The target was the ribosomal processing cysteine protease Prp from Clostridia, or possibly one domain of it: MIKISIKKNANGAYRGFRVFGHAGFDDYGRDIVCASVSVLVINTINSIEHFTKDSFDLVSDEDQGLIELNFKNNLISDKTTLLLDSLVLGLQGIEENYENEYIKLILEEV

The starting nanobody, numbered sequentially along its chain, was: QVQLQQSGGGLVQAGGSLRLSCAASGRTSSIFVTGWFRQAPGKEREFVGGIRWSSGYTTYADSVRGRFTISRDDAKATVYLQMNSLKPEDTAVYYCATTSYPSFRALDSDKAIWGQGTQVTVSS

This is the structural model for those sequences.
Amino acid sequence: MIKISIKKNANGAYRGFRVFGHAGFDDYGRDIVCASVSVLVINTINSIEHFTKDSFDLVSDEDQGLIELNFKNNLISDKTTLLLDSLVLGLQGIEENYENEYIKLILEEV
Amino acid sequence: QVQLQQSGGGLVQAGGSLRLSCAASGRTSSIFVTGWFRQAPGKEREFVGGIRWSSGYTTYADSVRGRFTISRDDAKATVYLQMNSLKPEDTAVYYCATTSYPSFRALDSDKAIWGQGTQVTVSS
Repeated sequence: MIKISIKKNANGAYRGFRVFGHAGFDDYGRDIVCASVSVLVINTINSIEHFTKDSFDLVSDEDQGLIELNFKNNLISDKTTLLLDSLVLGLQGIEENYENEYIKLILEEV
Repeated sequence: QVQLQQSGGGLVQAGGSLRLSCAASGRTSSIFVTGWFRQAPGKEREFVGGIRWSSGYTTYADSVRGRFTISRDDAKATVYLQMNSLKPEDTAVYYCATTSYPSFRALDSDKAIWGQGTQVTVSS
């Protein structure tokens, strides 16, 4: 199972996200979910880097299947907010199509 | 999980103003958008306008643009609909709705949580 935490402050503004989980060898549906999540997450990170000037810390650990992004500044750009709204929409679509067996999306207040 | 409590409304003369409130409670951090809808007798429910919690972005139906303003009080998890220059055709039951999806389109689906409704009546 891939666990995805979307970090928001009390006002609803994004603060970051964490993706955690391992790709399995044993299930075709699991392979598709892992690939779909990876493409969405990586494209979102790259888009923030290429299209905005927002600063963030990025941590990864391949053994744990960990990707974690945390914004350094309180205020993030409108472009980054749109990209993260798009990421959440896509992840929710994956979660609905695979009945929460392979993916769990969590909203975390920080 | 999320509960919405509406307040405001009532009877007002044409040209007057009213402010509606939509107070959210429970897991309010899960809210991405809040919208206002209205339904007049014998008509289908229509979108009035909405606000994104992530950015404060607002959008409005053409019929109310320039007259209605949506705002949010972050500290109280409350969304307001300020209605100015009211017309008799604004008479309807007004509903607020919210969703954990970052799309206004999700408000018009089974993914929305609805307030109880508030009657607004504009006399000529």

All structures and binding effects described here were computed rather than measured.

The first round made the replacement Lys111Asn in the binder's CDR3. The starting design had no reliable pose, so the lysine had no assignable partner. Lys111Asn was predicted to disfavor complex formation. The variant could not be placed reliably either, leaving no contacts to explain the result, and the starting design remained the template for further replacements.

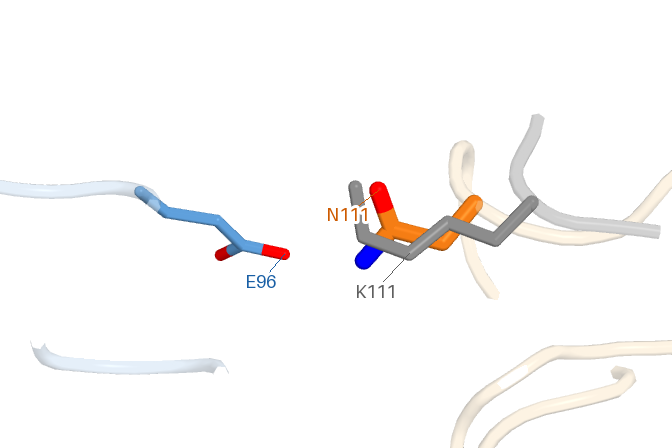
Lys111Asn is shown with the old side chain in gray, the new one in orange and target Glu96 in blue. Throughout, dashed lines are the polar contacts of just the one model drawn; the discussion ignores those that don't recur across predictions.

Round two tried Pro102Asn+Asp108Gly in CDR3, again with no known contacts for the old residues. The computed verdict was beneficial, and the pair entered the template. A pose emerged in which Asn102 hydrogen-bonded to the side chain and backbone of target Asp85 and, through its own backbone, to target Gln92. Gly108 made no steady contact. Asparagine supplies hydrogen-bond donors that proline lacks, which may have suited this helical surface, although neither replacement was tested alone.

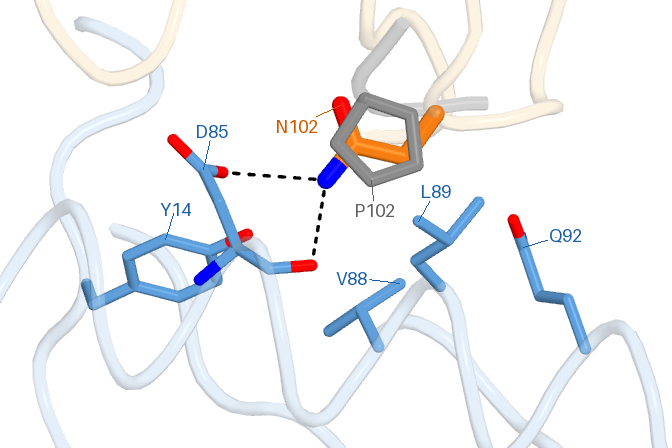
Pro102Asn is shown with target Asp85, Val88, Leu89 and Gln92.

In round three, Arg52Ala+Ser100Asp replaced a CDR2 arginine that grazed target Asp85 and a CDR3 serine whose backbone bonded to target Gln92. This form was predicted to perform far worse than the template and had no dependable pose. Removing a positive charge while adding a negative one may have been unfavorable near the acidic target Asp85.

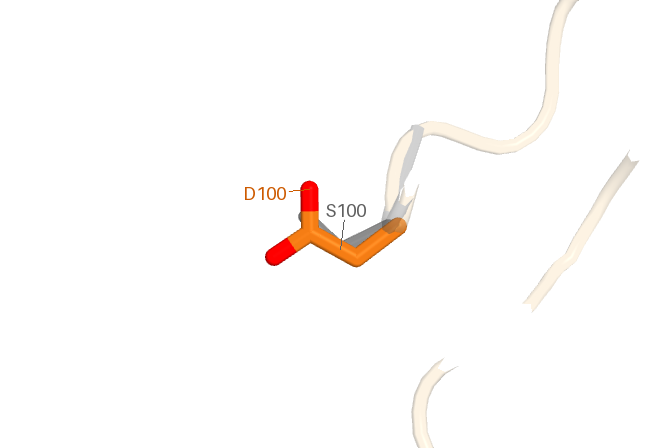
Ser100Asp is shown with no target residue close enough to draw.

Round four brought Ile31Val+Phe32Val to CDR1. The backbone of Ile31 had bonded to target Lys8, while Phe32 had rested against target Tyr14, Val88 and Leu107. The modelled hold became much looser, and no credible pose remained. Valine probably could not fill the hydrophobic patch the ring had covered, though shortening residue 31 may also have contributed.

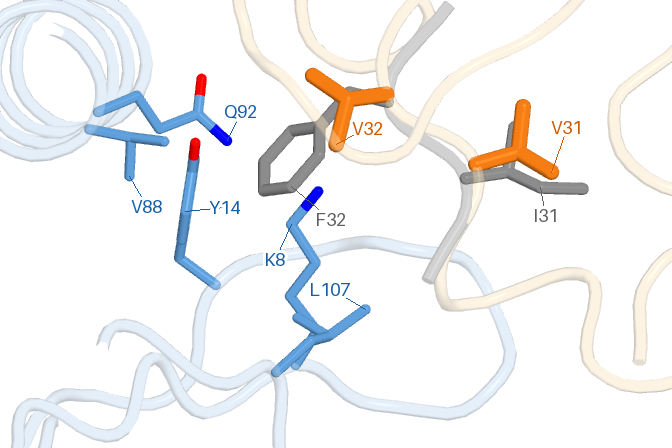
Ile31Val+Phe32Val is shown with target Lys8, Tyr14, Val88 and Leu107.

In round five the binder was changed by Asn102Lys, at the residue bonded to target Asp85 and Gln92. A large impairment of predicted binding followed, with no settled pose. Although lysine could in principle pair with aspartate, it was probably too long to reproduce the close hydrogen bonds of the small amide.

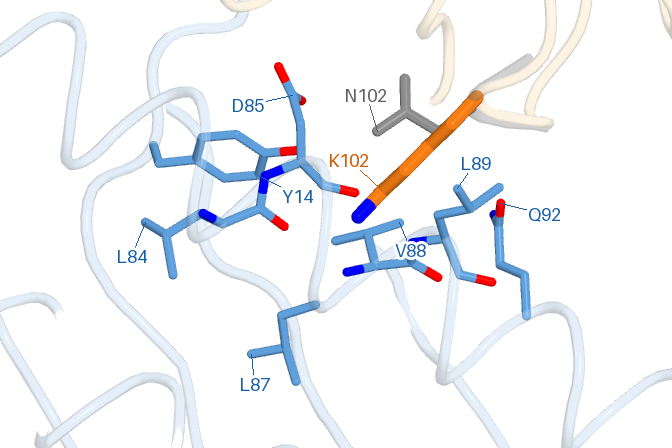
Asn102Lys is laid onto the template's pose, beside target Asp85, Val88, Leu89 and Gln92.

Round six combined Tyr101Phe+Asn102Gln. Tyr101 had only brushed target Gln92 and Glu96, whereas Asn102 had bonded to target Asp85 and Gln92. The pair was predicted to disfavor complex formation strongly, and the pose became uncertain. Both replacements were conservative, but an extra methylene could have misplaced the amide, or the tyrosine hydroxyl could have mattered more than its light contacts suggested.

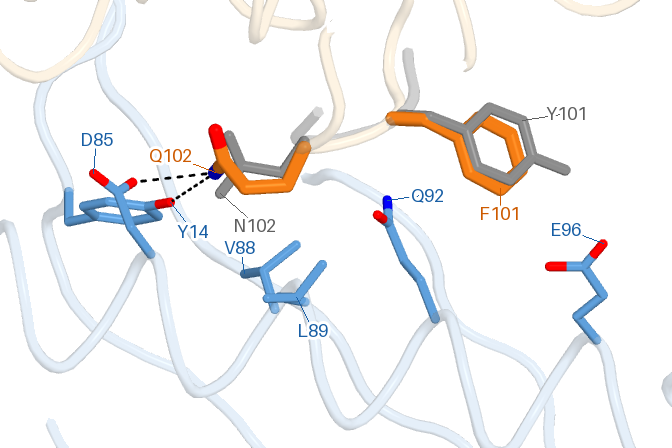
Tyr101Phe+Asn102Gln is shown with target Asp85, Leu89, Gln92 and Glu96.

Round seven tested Ser55Ala in CDR2, where the serine lay just within reach of target Thr81. The computed verdict was severely detrimental, with no reliable placement. So faint a contact did not explain the loss; the hydroxyl may have helped shape the loop.

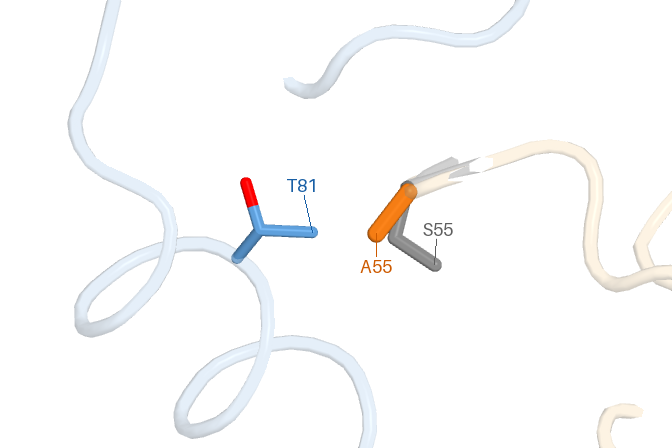
Ser55Ala is shown with target Thr81.

Round eight moved next door with Ser54Arg. The serine had lain against target Tyr14 and hydrogen-bonded to target Asp85. The arginine form fared far worse than the template in the prediction and yielded no trustworthy pose. The site probably had too little room for a long side chain, even one with a charge complementary to the aspartate.

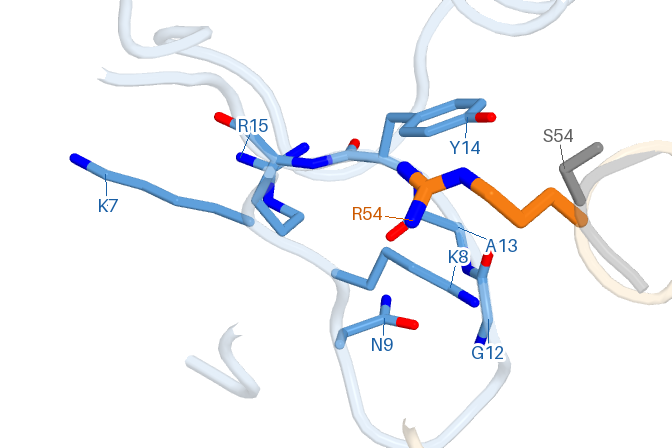
Ser54Arg is laid onto the template's pose, near target Lys8, Gly12, Tyr14 and Arg15.

The change in round nine was Phe32Leu, removing the ring that met target Tyr14, Val88 and Leu107. The expected effect was a much looser hold, and the binder could no longer be placed with confidence. Hydrophobicity alone seemed insufficient: this patch probably needed the reach and flat face of phenylalanine.

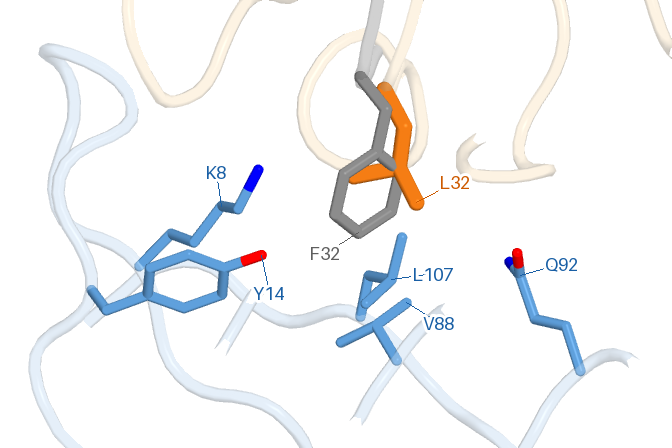
Phe32Leu is shown with target Tyr14, Val88 and Leu107.

Round ten altered the binder by Ser29Asn+Thr99Ser. Ser29 in CDR1 had made a backbone hydrogen bond to target Lys8 and leaned on target Glu109; Thr99 in CDR3 had no lasting contact. Predicted binding was enhanced, and both replacements were carried forward. Asn29 kept only the backbone bond and Ser99 still had no steady partner, but binder Tyr101 now packed against target Leu89. A small adjustment of CDR3 might account for the gain, which could not be assigned to either replacement.

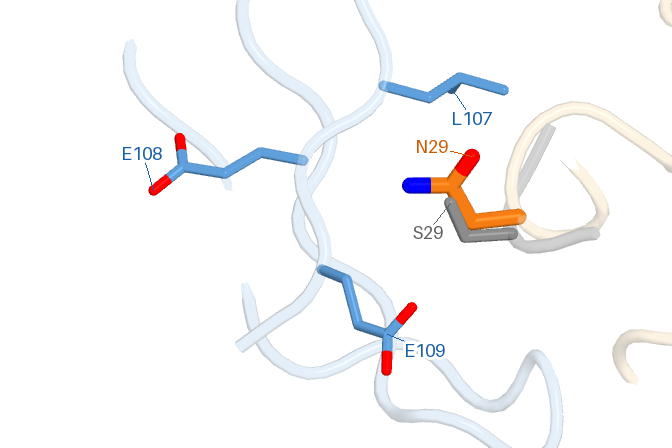
Ser29Asn is shown with target Leu107, Glu108 and Glu109.

In round eleven, Ser54Gly removed the side chain that touched target Tyr14 and bonded to target Asp85. It was predicted to weigh heavily against complex formation, and no clear pose survived. Glycine offers no hydroxyl and little packing surface, and it may also have made CDR2 too flexible.

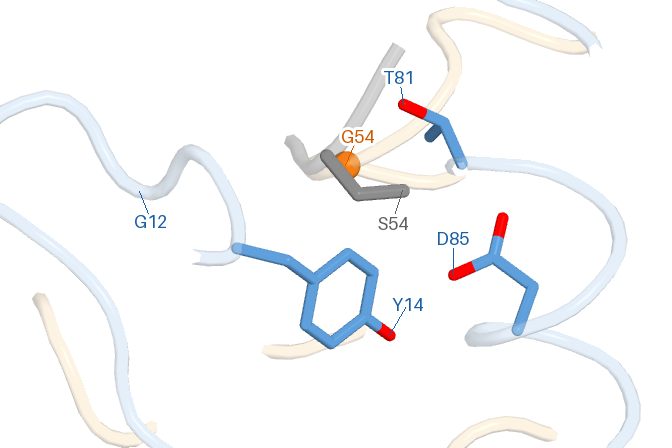
Ser54Gly is shown with target Tyr14, Thr81 and Asp85.

Round twelve tried Ser54Thr at the same contact with target Tyr14 and Asp85. The computed verdict was favorable, and threonine joined the template. It retained both the packing and the hydrogen bond, so no new partner explained the gain. Its added methyl group may have filled the site more closely or steadied the hydroxyl.

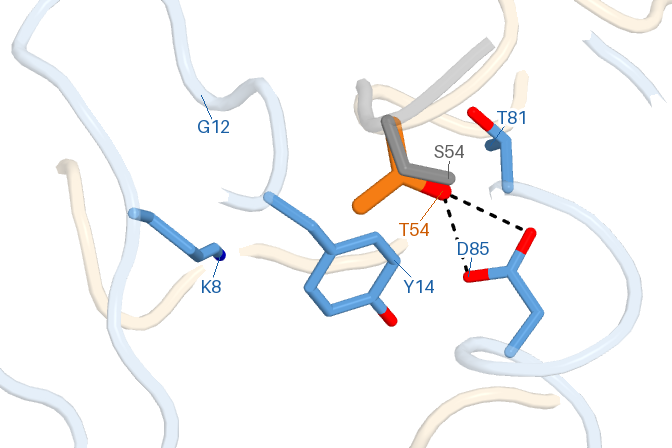
Ser54Thr is shown with target Lys8, Tyr14, Thr81 and Asp85.

Round thirteen made Asn29Ile, where the asparagine had contributed only a backbone bond to target Lys8. This form was predicted to outperform the template and took its place. Ile29 kept that bond and packed against target Lys8 and Glu109, probably using the aliphatic stems of these charged strand residues. Binder Arg27 gained a hydrogen bond to the backbone of target Leu107. Two contacts seen earlier also returned, the Ile31 backbone bond to target Lys8 and Phe32 against target Tyr14, suggesting that CDR1 sat better as a whole.

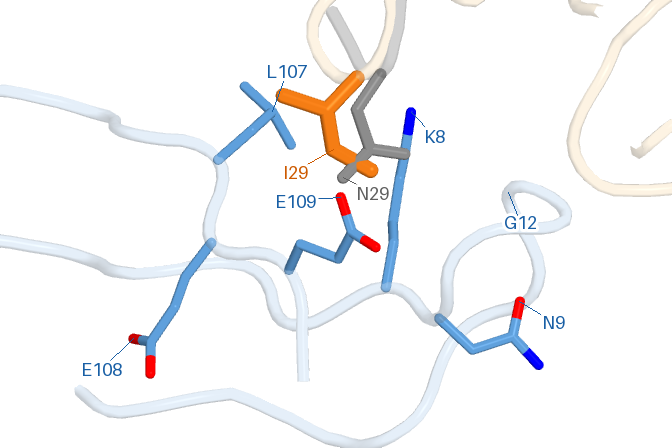
Asn29Ile is shown with target Lys8, Leu107 and Glu109.

Round fourteen introduced Arg27Val+Arg52Thr. Arg27 had bonded to the backbone of target Leu107, and Arg52 had skimmed target Asp85. The modelled hold was far looser. Neither new residue made steady contact, the binder's framework residues Arg72 and Asp74 let go of target Asn11, and Tyr101 left target Leu89. Such scattered losses suggested a shift of the whole binder, perhaps through the missing bond or the reduced positive charge.

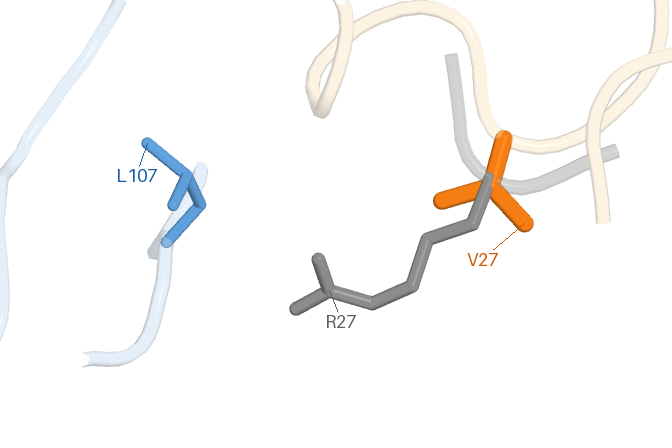
Arg27Val is shown with target Leu107.

In round fifteen, Thr54Val exchanged a hydroxyl for a methyl on the residue contacting target Tyr14 and Asp85. What followed was a large impairment of predicted binding. Val54 nestled against target Tyr14 and Thr81 but made no hydrogen bond to Asp85. Binder Ile31 lost its bond to target Lys8, and Arg72 and Asp74 lost target Asn11. Because valine nearly matches threonine in shape, this comparison pointed to the hydroxyl as the key feature.

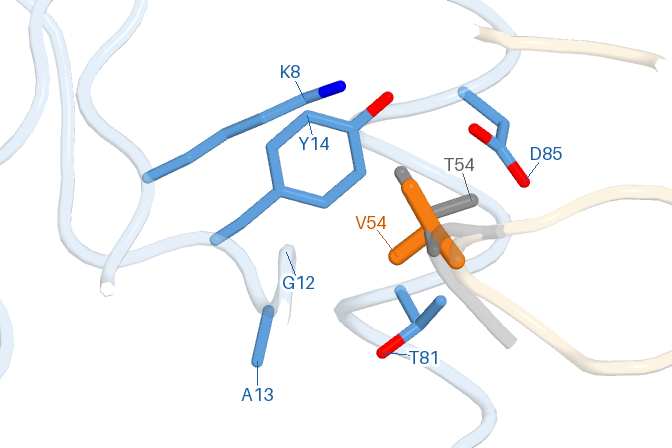
Thr54Val is shown with target Tyr14, Thr81 and Asp85.

Round sixteen paired Ile31Thr+Asn102Asp, at the backbone bond to target Lys8 and the bonds to target Asp85 and Gln92, respectively. The pair was expected to disfavor complex formation greatly and gave no convincing pose. Aspartate lacks the amide's donor group and would probably repel target Asp85, though a more polar residue 31 could have shared responsibility.

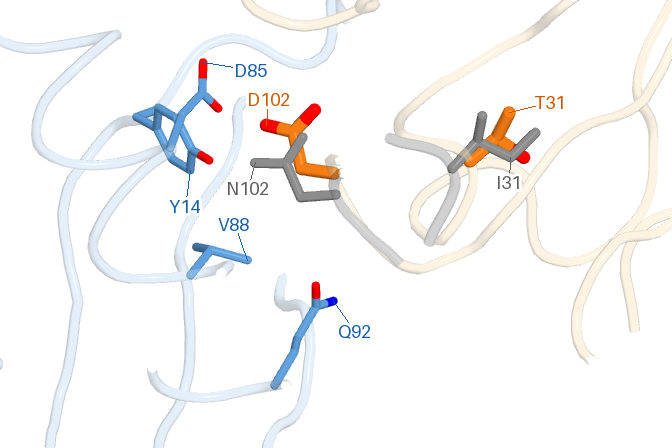
Ile31Thr+Asn102Asp is laid onto the template's pose, with target Tyr14, Asp85, Val88 and Gln92.

Round seventeen examined Phe32Tyr+Tyr101Leu. Phe32 had sat among target Lys8, Tyr14, Val88 and Leu107, and Tyr101 against target Leu89 and Gln92. The computed verdict was strongly detrimental, with the pose unresolved. A hydroxyl may have been costly to bury at position 32, and leucine may have covered the helix less well than a ring; the two effects were not separated.

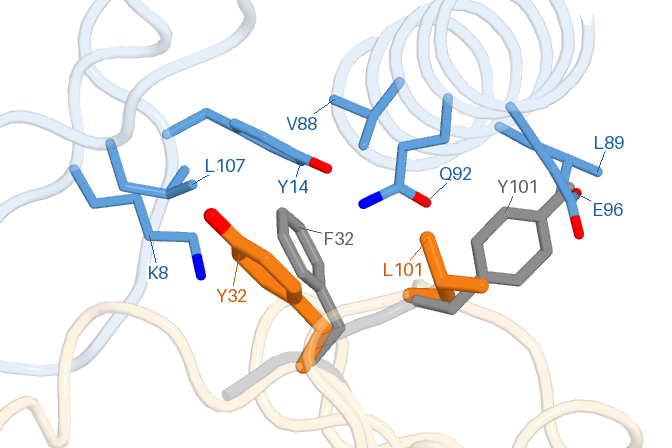
Phe32Tyr+Tyr101Leu is laid onto the template's pose, with target Tyr14, Val88, Leu89, Gln92 and Leu107.

Round eighteen made Ile31Pro, at a residue that engaged target Lys8 through its backbone. Against the target, the proline form was predicted to do far worse than the template, and it found no firm pose. Proline lacks a backbone NH and restricts the chain's geometry, either of which could have disrupted the pairing of CDR1 with the target strand.

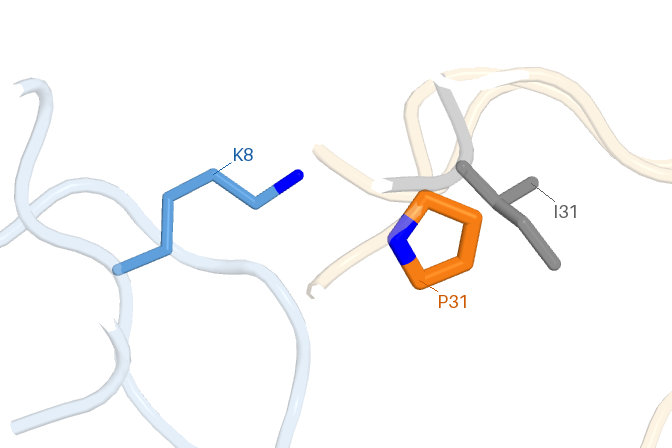
Ile31Pro is shown with target Lys8.

In round nineteen the binder received Arg52Trp+Tyr101Gly. Arg52 had made marginal contact with target Asp85, while Tyr101 had covered target Leu89 and Gln92. Predicted binding was greatly impaired, and no dependable pose was found. Loss of the tyrosine ring, a more flexible CDR3 and a bulky neutral residue at position 52 were all plausible causes.

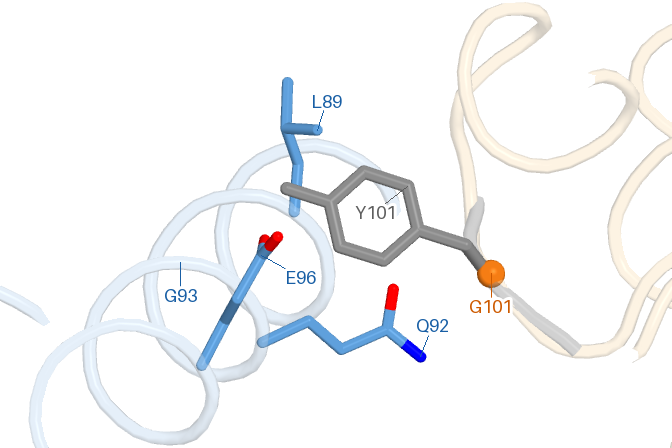
Tyr101Gly is shown with target Leu89, Gln92, Gly93 and Glu96.

The best design was the template from round thirteen, carrying Ser29Ile+Ser54Thr+Thr99Ser+Pro102Asn+Asp108Gly. It was predicted to bind far better than the start, with moderate confidence in its interface. Its sequence was: QVQLQQSGGGLVQAGGSLRLSCAASGRTISIFVTGWFRQAPGKEREFVGGIRWTSGYTTYADSVRGRFTISRDDAKATVYLQMNSLKPEDTAVYYCATSSYNSFRALGSDKAIWGQGTQVTVSS

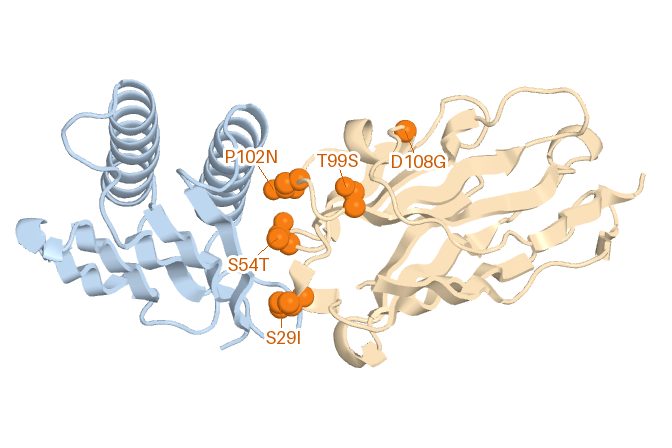
The final complex is shown with the target in pale blue, the binder in pale orange and the side chains that differ from the start as orange spheres.

The predictions favored a binder that met target Asp85 with short, neutral hydrogen-bond donors. At binder position 54 this meant a small hydroxyl-bearing residue, with threonine ahead of serine, while glycine, valine and arginine all fared badly. At position 102 it meant asparagine, whose backbone also reached target Gln92. Lysine was strongly disfavored there, as were paired replacements containing glutamine or aspartate.

In CDR1, the predictions favored phenylalanine at position 32 against target Lys8, Tyr14, Val88 and Leu107, and isoleucine at 29 across target Lys8 and Glu109. The backbones of binder residues 29 and 31 bonded to target Lys8, and Arg27 reached the backbone of target Leu107. In CDR3, Tyr101 covered target Leu89 and Gln92, the Ser100 backbone bonded to that glutamine, and Lys111 formed a salt bridge with target Glu96. Framework Arg72 and Asp74 added contacts with target Asn11, although neither was varied.

The predictions argued against leucine at binder position 32, proline at 31 and long cationic side chains at 54 or 102. They also cautioned against treating lightly touching residues as free to change: Ser55Ala alone carried a large predicted cost, as did every pair that removed Arg52.